# Side-chain changes in a minibinder against UPF0122 protein XD52_0841

The target was the bacterial UPF0122 protein XD52_0841, possibly just one domain of it.

Target sequence: MKVDRFFVCLLIDFYGGLLTPNQREIMKLYYEDDLSLGEIAEEFGISRQAVYYTLKRGLNRLKRIEEKLGLVKRFIEHFTLFEEIKREIDAVLNGLPYESRVKLEAILGKIDGLIERGDLLV

Starting binder sequence: MSKSDRERLREIAEALADAYREFKREFEDALKELGPKDAEYLERKIRKFLDFMEEIIEVLEEVARQ

The two are predicted to dock like this:
Amino acid sequence: MKVDRFFVCLLIDFYGGLLTPNQREIMKLYYEDDLSLGEIAEEFGISRQAVYYTLKRGLNRLKRIEEKLGLVKRFIEHFTLFEEIKREIDAVLNGLPYESRVKLEAILGKIDGLIERGDLLV
Amino acid sequence: MSKSDRERLREIAEALADAYREFKREFEDALKELGPKDAEYLERKIRKFLDFMEEIIEVLEEVARQ
């Protein structure tokens, strides 16, 4: 798993709406959906070089926003706490009534999406 | 659930509440750096995450009372 890809997924999730629609879509296809430059180029009817340029400009813009705002870095600083929350939930889960267990299992799934995939849309 | 399990759940709910307040403050400061349209987008995006943190806190506290 590439650390840079995970960080970029968080940048897209936090700030993607601040990009142009084309930049956002192309970046999601590449970083979140793992499409190749050629596949994206075919879908958008543009050259592979144009896709690469769009990715580079989009990423640079997201990085500049993060340099100014720092929200992704701050969010990542709390990952140890979210891992601890998962561990404590797991420790008590089997001893709980069904209703409580279902609620906590849903929370665990959302935390996994957040930590493993950078999916802020929990 | 054991008495120590309840106490551990309360402690982690408190830790999450502290993180929530800290992140909310940082988020509010970040909104001041943006124009109104960008601030509206970012607030909507981050509100979902803040609501999730609140949900976790509430469920942990509810379970700890059992």

The site was mostly helical, with hydrophobic residues interspersed among charged ones, and the 66-residue binder laid two helices across it. All structures and outcomes here are unverified predictions, computed rather than measured. Each variant was made from the best design so far and compared with it.

## L16V/F52Q

L16V/F52Q was predicted to be very harmful. Binder L16, in helix 1, had rested against target L81, F82 and I85, and F52, in helix 2, against target K110 and I111. The variant could not be placed reliably. Lost hydrophobic bulk was a plausible cause, though neither change was isolated.

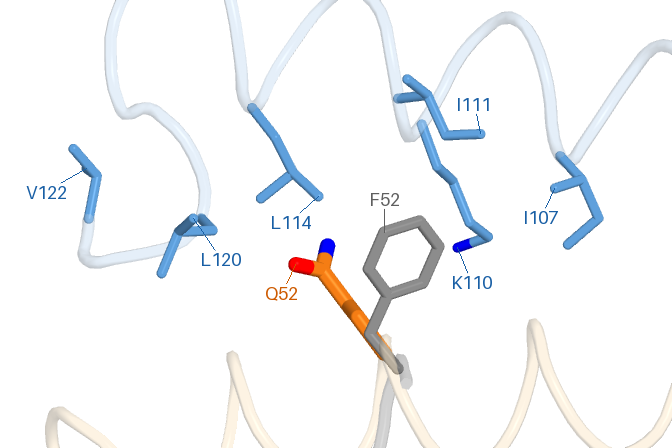
F52Q beside target K110, I111 and L114, with the old side chain gray, the new one orange and target residues blue. Only one of the repeated predictions is pictured each time, with dashes for its possible hydrogen bonds; the description keeps to bonds found in a majority of the models.

## R8K

R8K scored below the starting design. In helix 1, lysine still touched target E88 but lost arginine's salt bridge. A distant bridge, from binder K45 to target D13, also disappeared, so the local loss might not have been the cause.

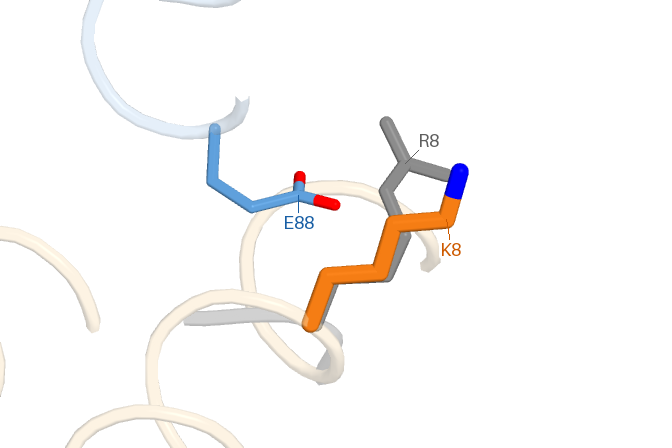
R8K next to target E88.

## E22L/V59I

Together, E22L and V59I were expected to hurt. Leucine in helix 1 gave up glutamate's salt bridge to target R74 and found no lasting partner. Isoleucine in helix 2 kept target I107 but traded L104 for K103. Either change could have been responsible.

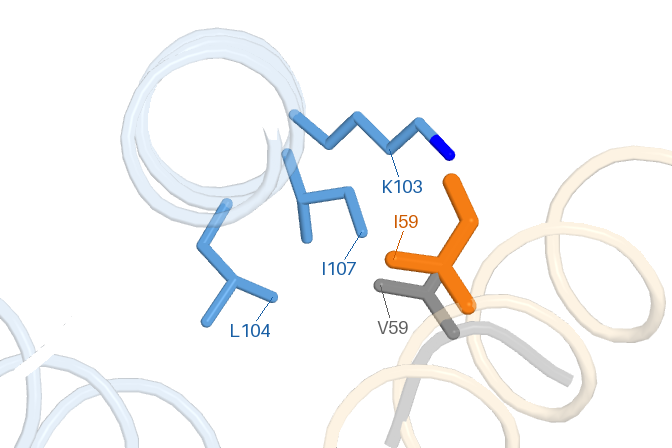
V59I with target K103, L104 and I107.

## D38L

D38L, in the loop between the binder's helices, was computed to be unfavorable. Leucine touched target L18, as aspartate had, but contacts with target V92, H78 and D13 were lost elsewhere. A bulky hydrophobic residue may have shifted the loop and the helices attached to it.

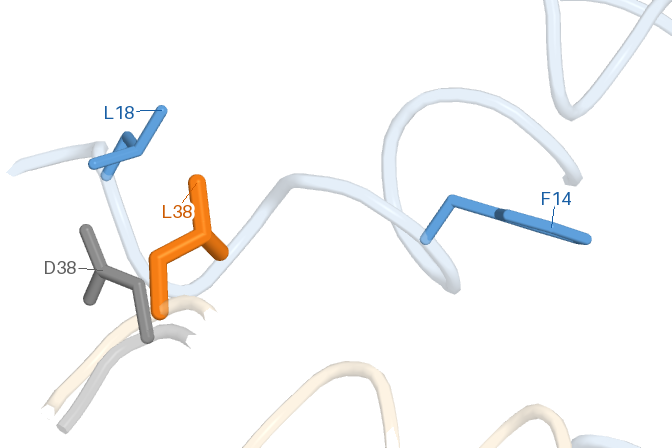
D38L near target F14 and L18.

## I46V

I46V was predicted to be harmless, but brought no gain and was not kept. Valine still reached target F14 from helix 2, suggesting that isoleucine's extra carbon was dispensable.

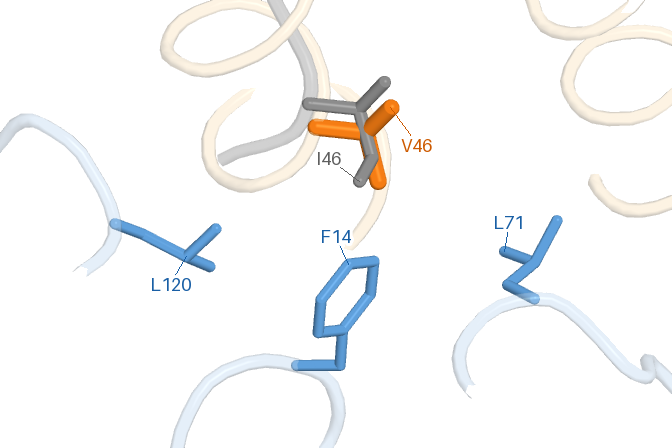
I46V among target F14, L71 and L120.

## E33K/Y41E

E33K/Y41E scored above the starting design and became the best design so far. Binder residue 33, in helix 1, kept its backbone hydrogen bond with target K68 and its contact with L69. In helix 2, Y41 had lain against target Y15, G17 and L18 and hydrogen-bonded to the G17 backbone, whereas glutamate only grazed G17 and L18. These thinner contacts did not explain the gain, and neither change could be credited alone.

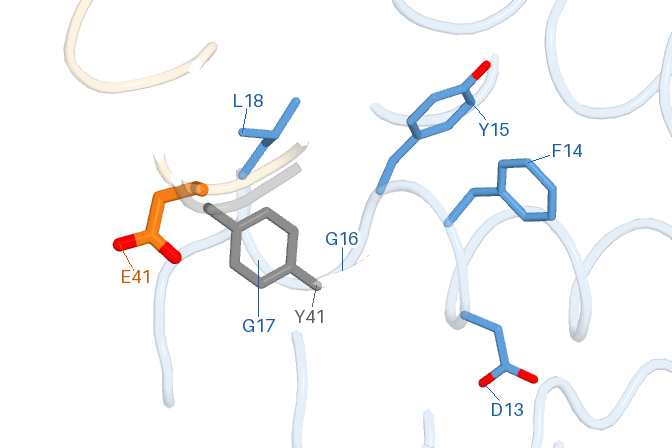
Y41E beside target Y15, G17 and L18.

## D5T/R47E

The pair D5T/R47E was predicted to be harmful. Threonine kept aspartate's contact with target V92, and binder residue 47 made no consistent target contact with either charge. Near the binder's N-terminus, however, M1, L9 and I12 each lost a hydrophobic partner, which may have mattered.

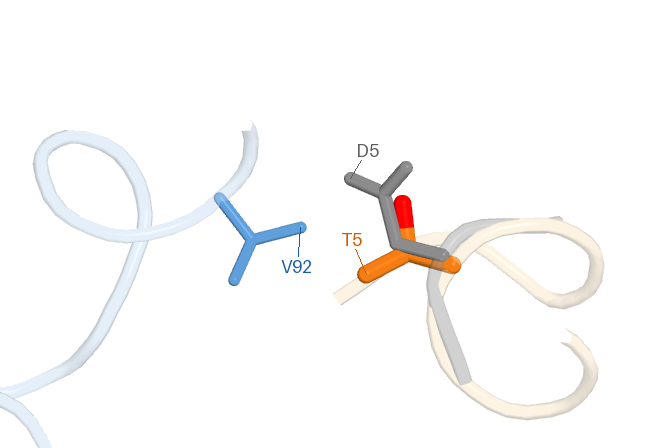
D5T next to target V92.

## E55D

E55D was expected to hurt. Glutamate in helix 2 had formed a salt bridge with target K110, which aspartate did not make. The charge was unchanged, but a side chain one carbon shorter apparently could not reach.

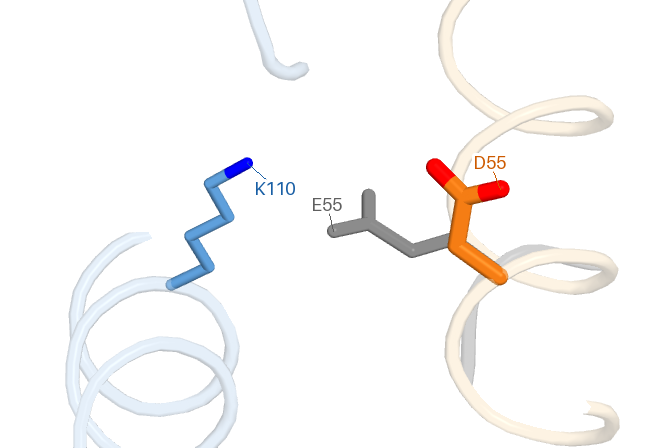
E55D and target K110.

## L9Y

L9Y scored far below the best design so far. Leucine in helix 1 had sat against target V92, and with tyrosine no reliable binding arrangement emerged. The large ring probably did not fit a space suited to an aliphatic side chain.

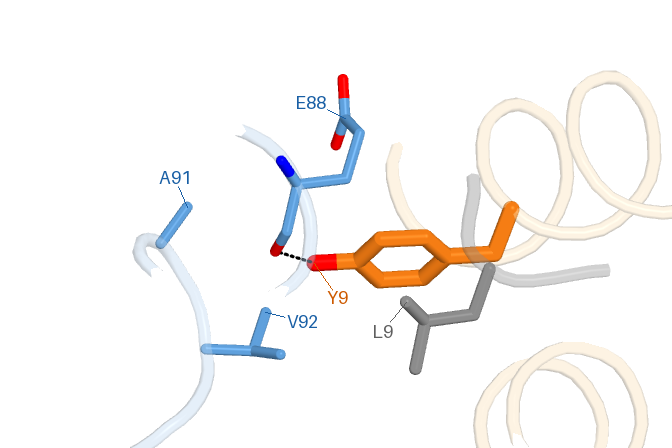
L9Y beside target E88, A91 and V92.

## V59T

V59T was computed to be neutral and was not adopted. Threonine, similar in shape to valine, kept target I107 while losing L104. This spot near the end of helix 2 seemed to tolerate some polarity.

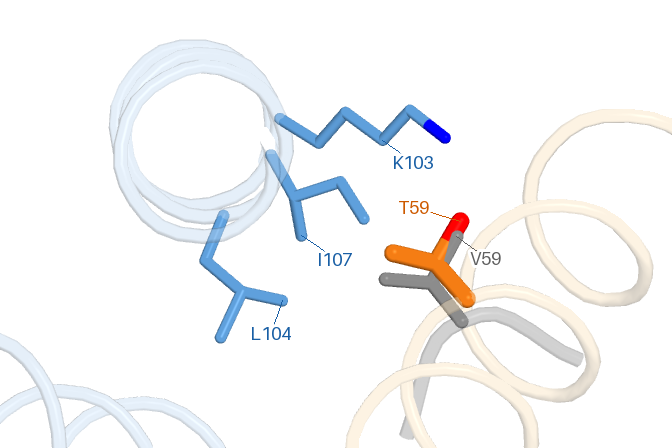
V59T with target K103, L104 and I107.

## E41R

E41R was predicted to be strongly harmful. Arginine leaned against target L18, which glutamate had only brushed, so lost contact was not the explanation. Positive charge may have been unwelcome near target R24 and the binder's own K45.

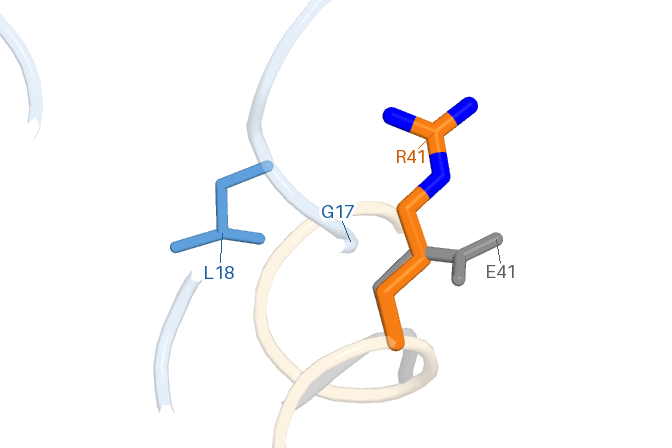
E41R near target G17 and L18.

## M1I/E26P

M1I/E26P was computed to be highly unfavorable. The binder's terminal methionine had touched target V92 and L96, while isoleucine only skimmed G95 and L96. Proline still met target R74 but lost glutamate's salt bridge. Lacking a backbone NH, it may also have distorted helix 1, although the two changes were not separated.

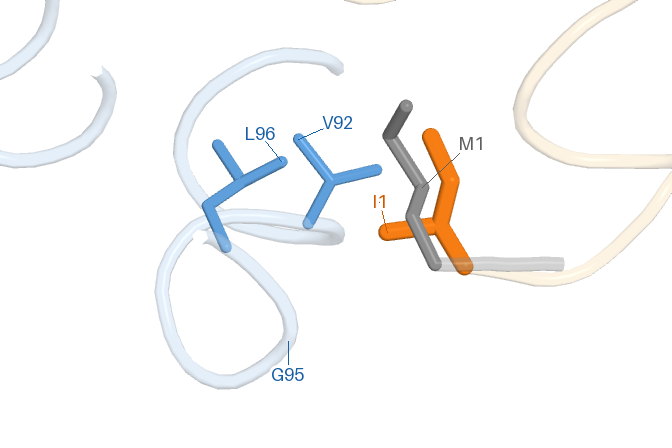
M1I near target V92, G95 and L96.

## R8N

R8N scored level with the best design so far and was not kept. Like lysine earlier, asparagine touched target E88 without a salt bridge. That bridge therefore seemed dispensable, at least in this background.

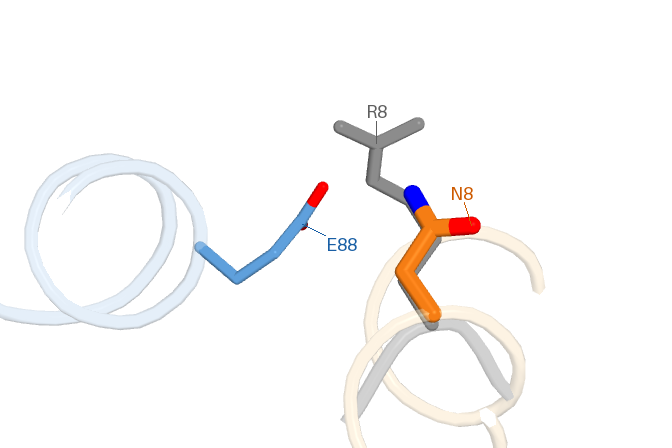
R8N next to target E88.

## E41T

E41T was predicted to be harmless, and glutamate stayed. Threonine made firmer contact with target G17 and L18 to no benefit. Set beside E41R, this suggested that avoiding a long, positive side chain mattered more than supplying a negative one.

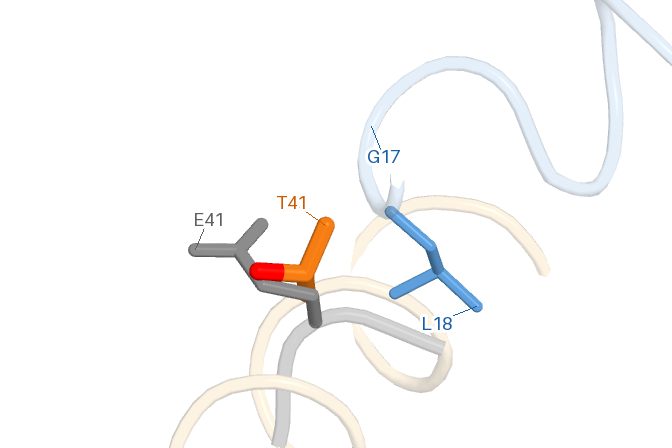
E41T near target G17 and L18.

## F52Y

F52Y was expected to hurt severely. Phenylalanine had lain against target K110 and L121, and adding one hydroxyl left the binder without a dependable placement. The hydroxyl may have been crowded, or buried without a hydrogen-bond partner.

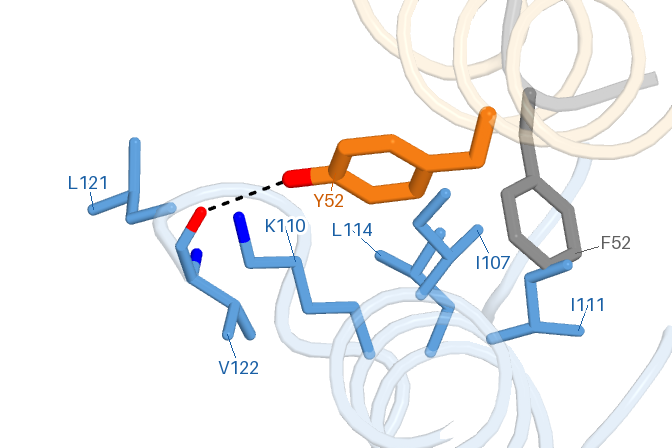
F52Y among target K110, I111, L114 and L121.

## D38I/F52W

D38I/F52W scored far below the best design so far. The original residues had touched target L18 and K110/L121, respectively, and the new complex was too uncertain to read. Both positions had already fared poorly with larger side chains, so either could have contributed.

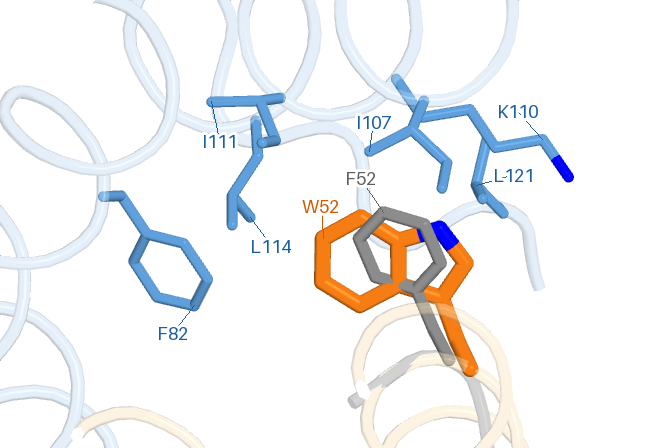
F52W among target F82, K110, I111 and L121.

## D5E/V59R

D5E/V59R was computed to be unfavorable. Glutamate preserved the contact with target V92. Arginine kept target I107 but lost L104 and brought positive charge close to target K103, whose salt bridge with binder E62 vanished. Repulsion was a reasonable inference, though V59R was not tested alone.

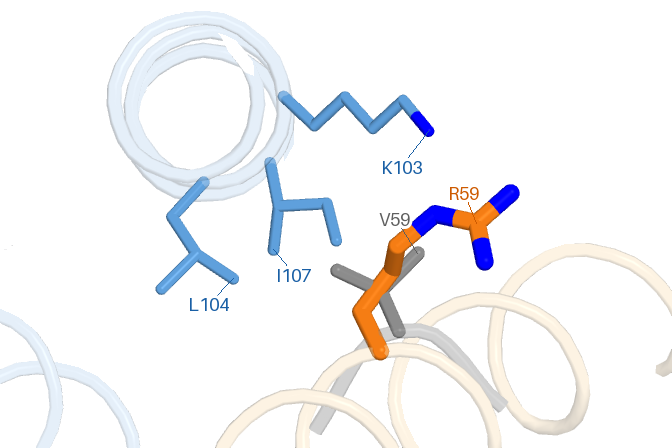
V59R with target K103, L104 and I107.

## D38G

D38G was expected to help and was carried forward. Glycine had little contact with target L18, but binder L34 now reached that residue, and binder F23 gained target R74 and H78 while losing F14. Glycine allows backbone angles that other residues disfavor, so it may have let the loop turn more easily and the helices resettle. That reading also fitted the poor result with leucine.

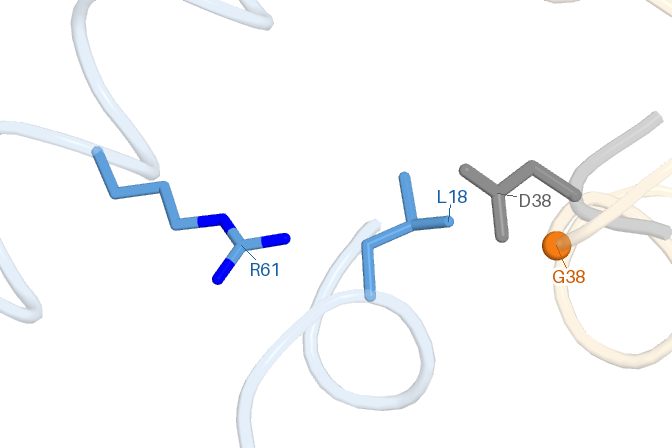
D38G near target L18 and R61.

## F49Y

F49Y was predicted to be helpful and was kept. In helix 2, phenylalanine had contacted target F75, F82 and L114. Tyrosine retained F75 and F82, exchanged L114 for L120, and both touched and hydrogen-bonded to target H78. The hydroxyl probably paid its way because it had a polar partner beside the aromatic patch.

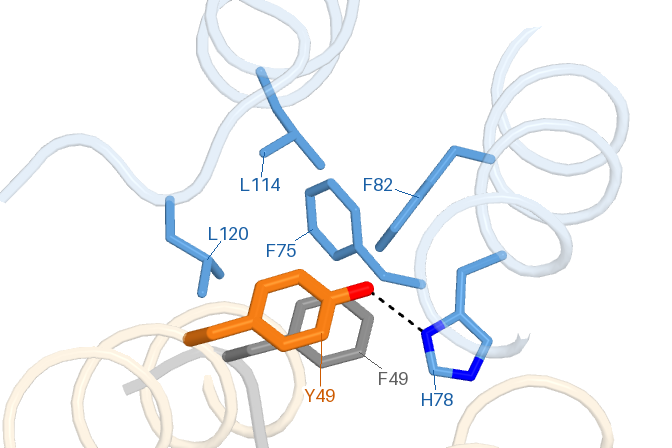
F49Y among target F75, H78, F82 and L120.

## The resulting design

The best design overall carried E33K/D38G/Y41E/F49Y. It scored far above the start, and its interface was predicted with confidence.

Final binder sequence: MSKSDRERLREIAEALADAYREFKREFEDALKKLGPKGAEELERKIRKYLDFMEEIIEVLEEVARQ

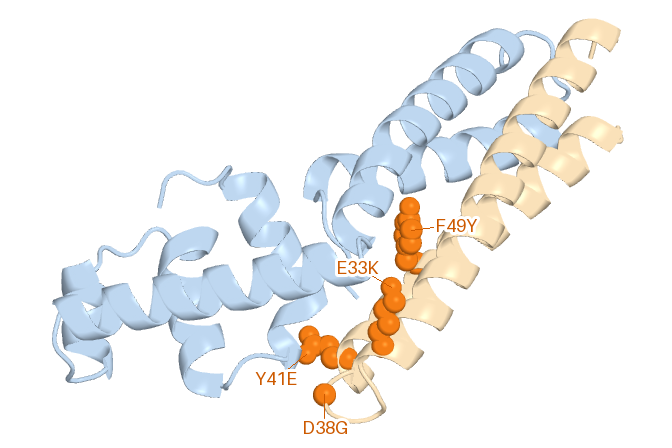
The final complex, with the target pale blue, the binder pale orange and side chains that differ from the start as orange spheres.

## What the predictions favored for this target

Hydrophobic side chains carried the middle of the modelled interface. Binder L9, I12 and L16 covered target V92, I85, L81 and F82, while F52 and I56 covered I111, L114 and I107. The predictions favored leucine over tyrosine at 9, and phenylalanine at 52, where every variant with a replacement fared much worse. At 49 they favored tyrosine, whose hydroxyl could pair with target H78.

Around this core, binder glutamates formed salt bridges: E22 and E26 with target R74, E55 with K110, E62 with K103 and, in the final model, E41 with R24. Only at 55 was a single change enough to point to the need for glutamate's reach. Position 41 also accepted threonine, and the connecting loop did best with glycine at 38. Valine at 46, threonine at 59 and asparagine at 8 were tolerated.

The predictions argued against added bulk at binder positions 9, 38 and 52, lysine at 8 and arginine at 41. Less certainly, because these came in pairs, they also argued against arginine at 59 and proline within helix 1.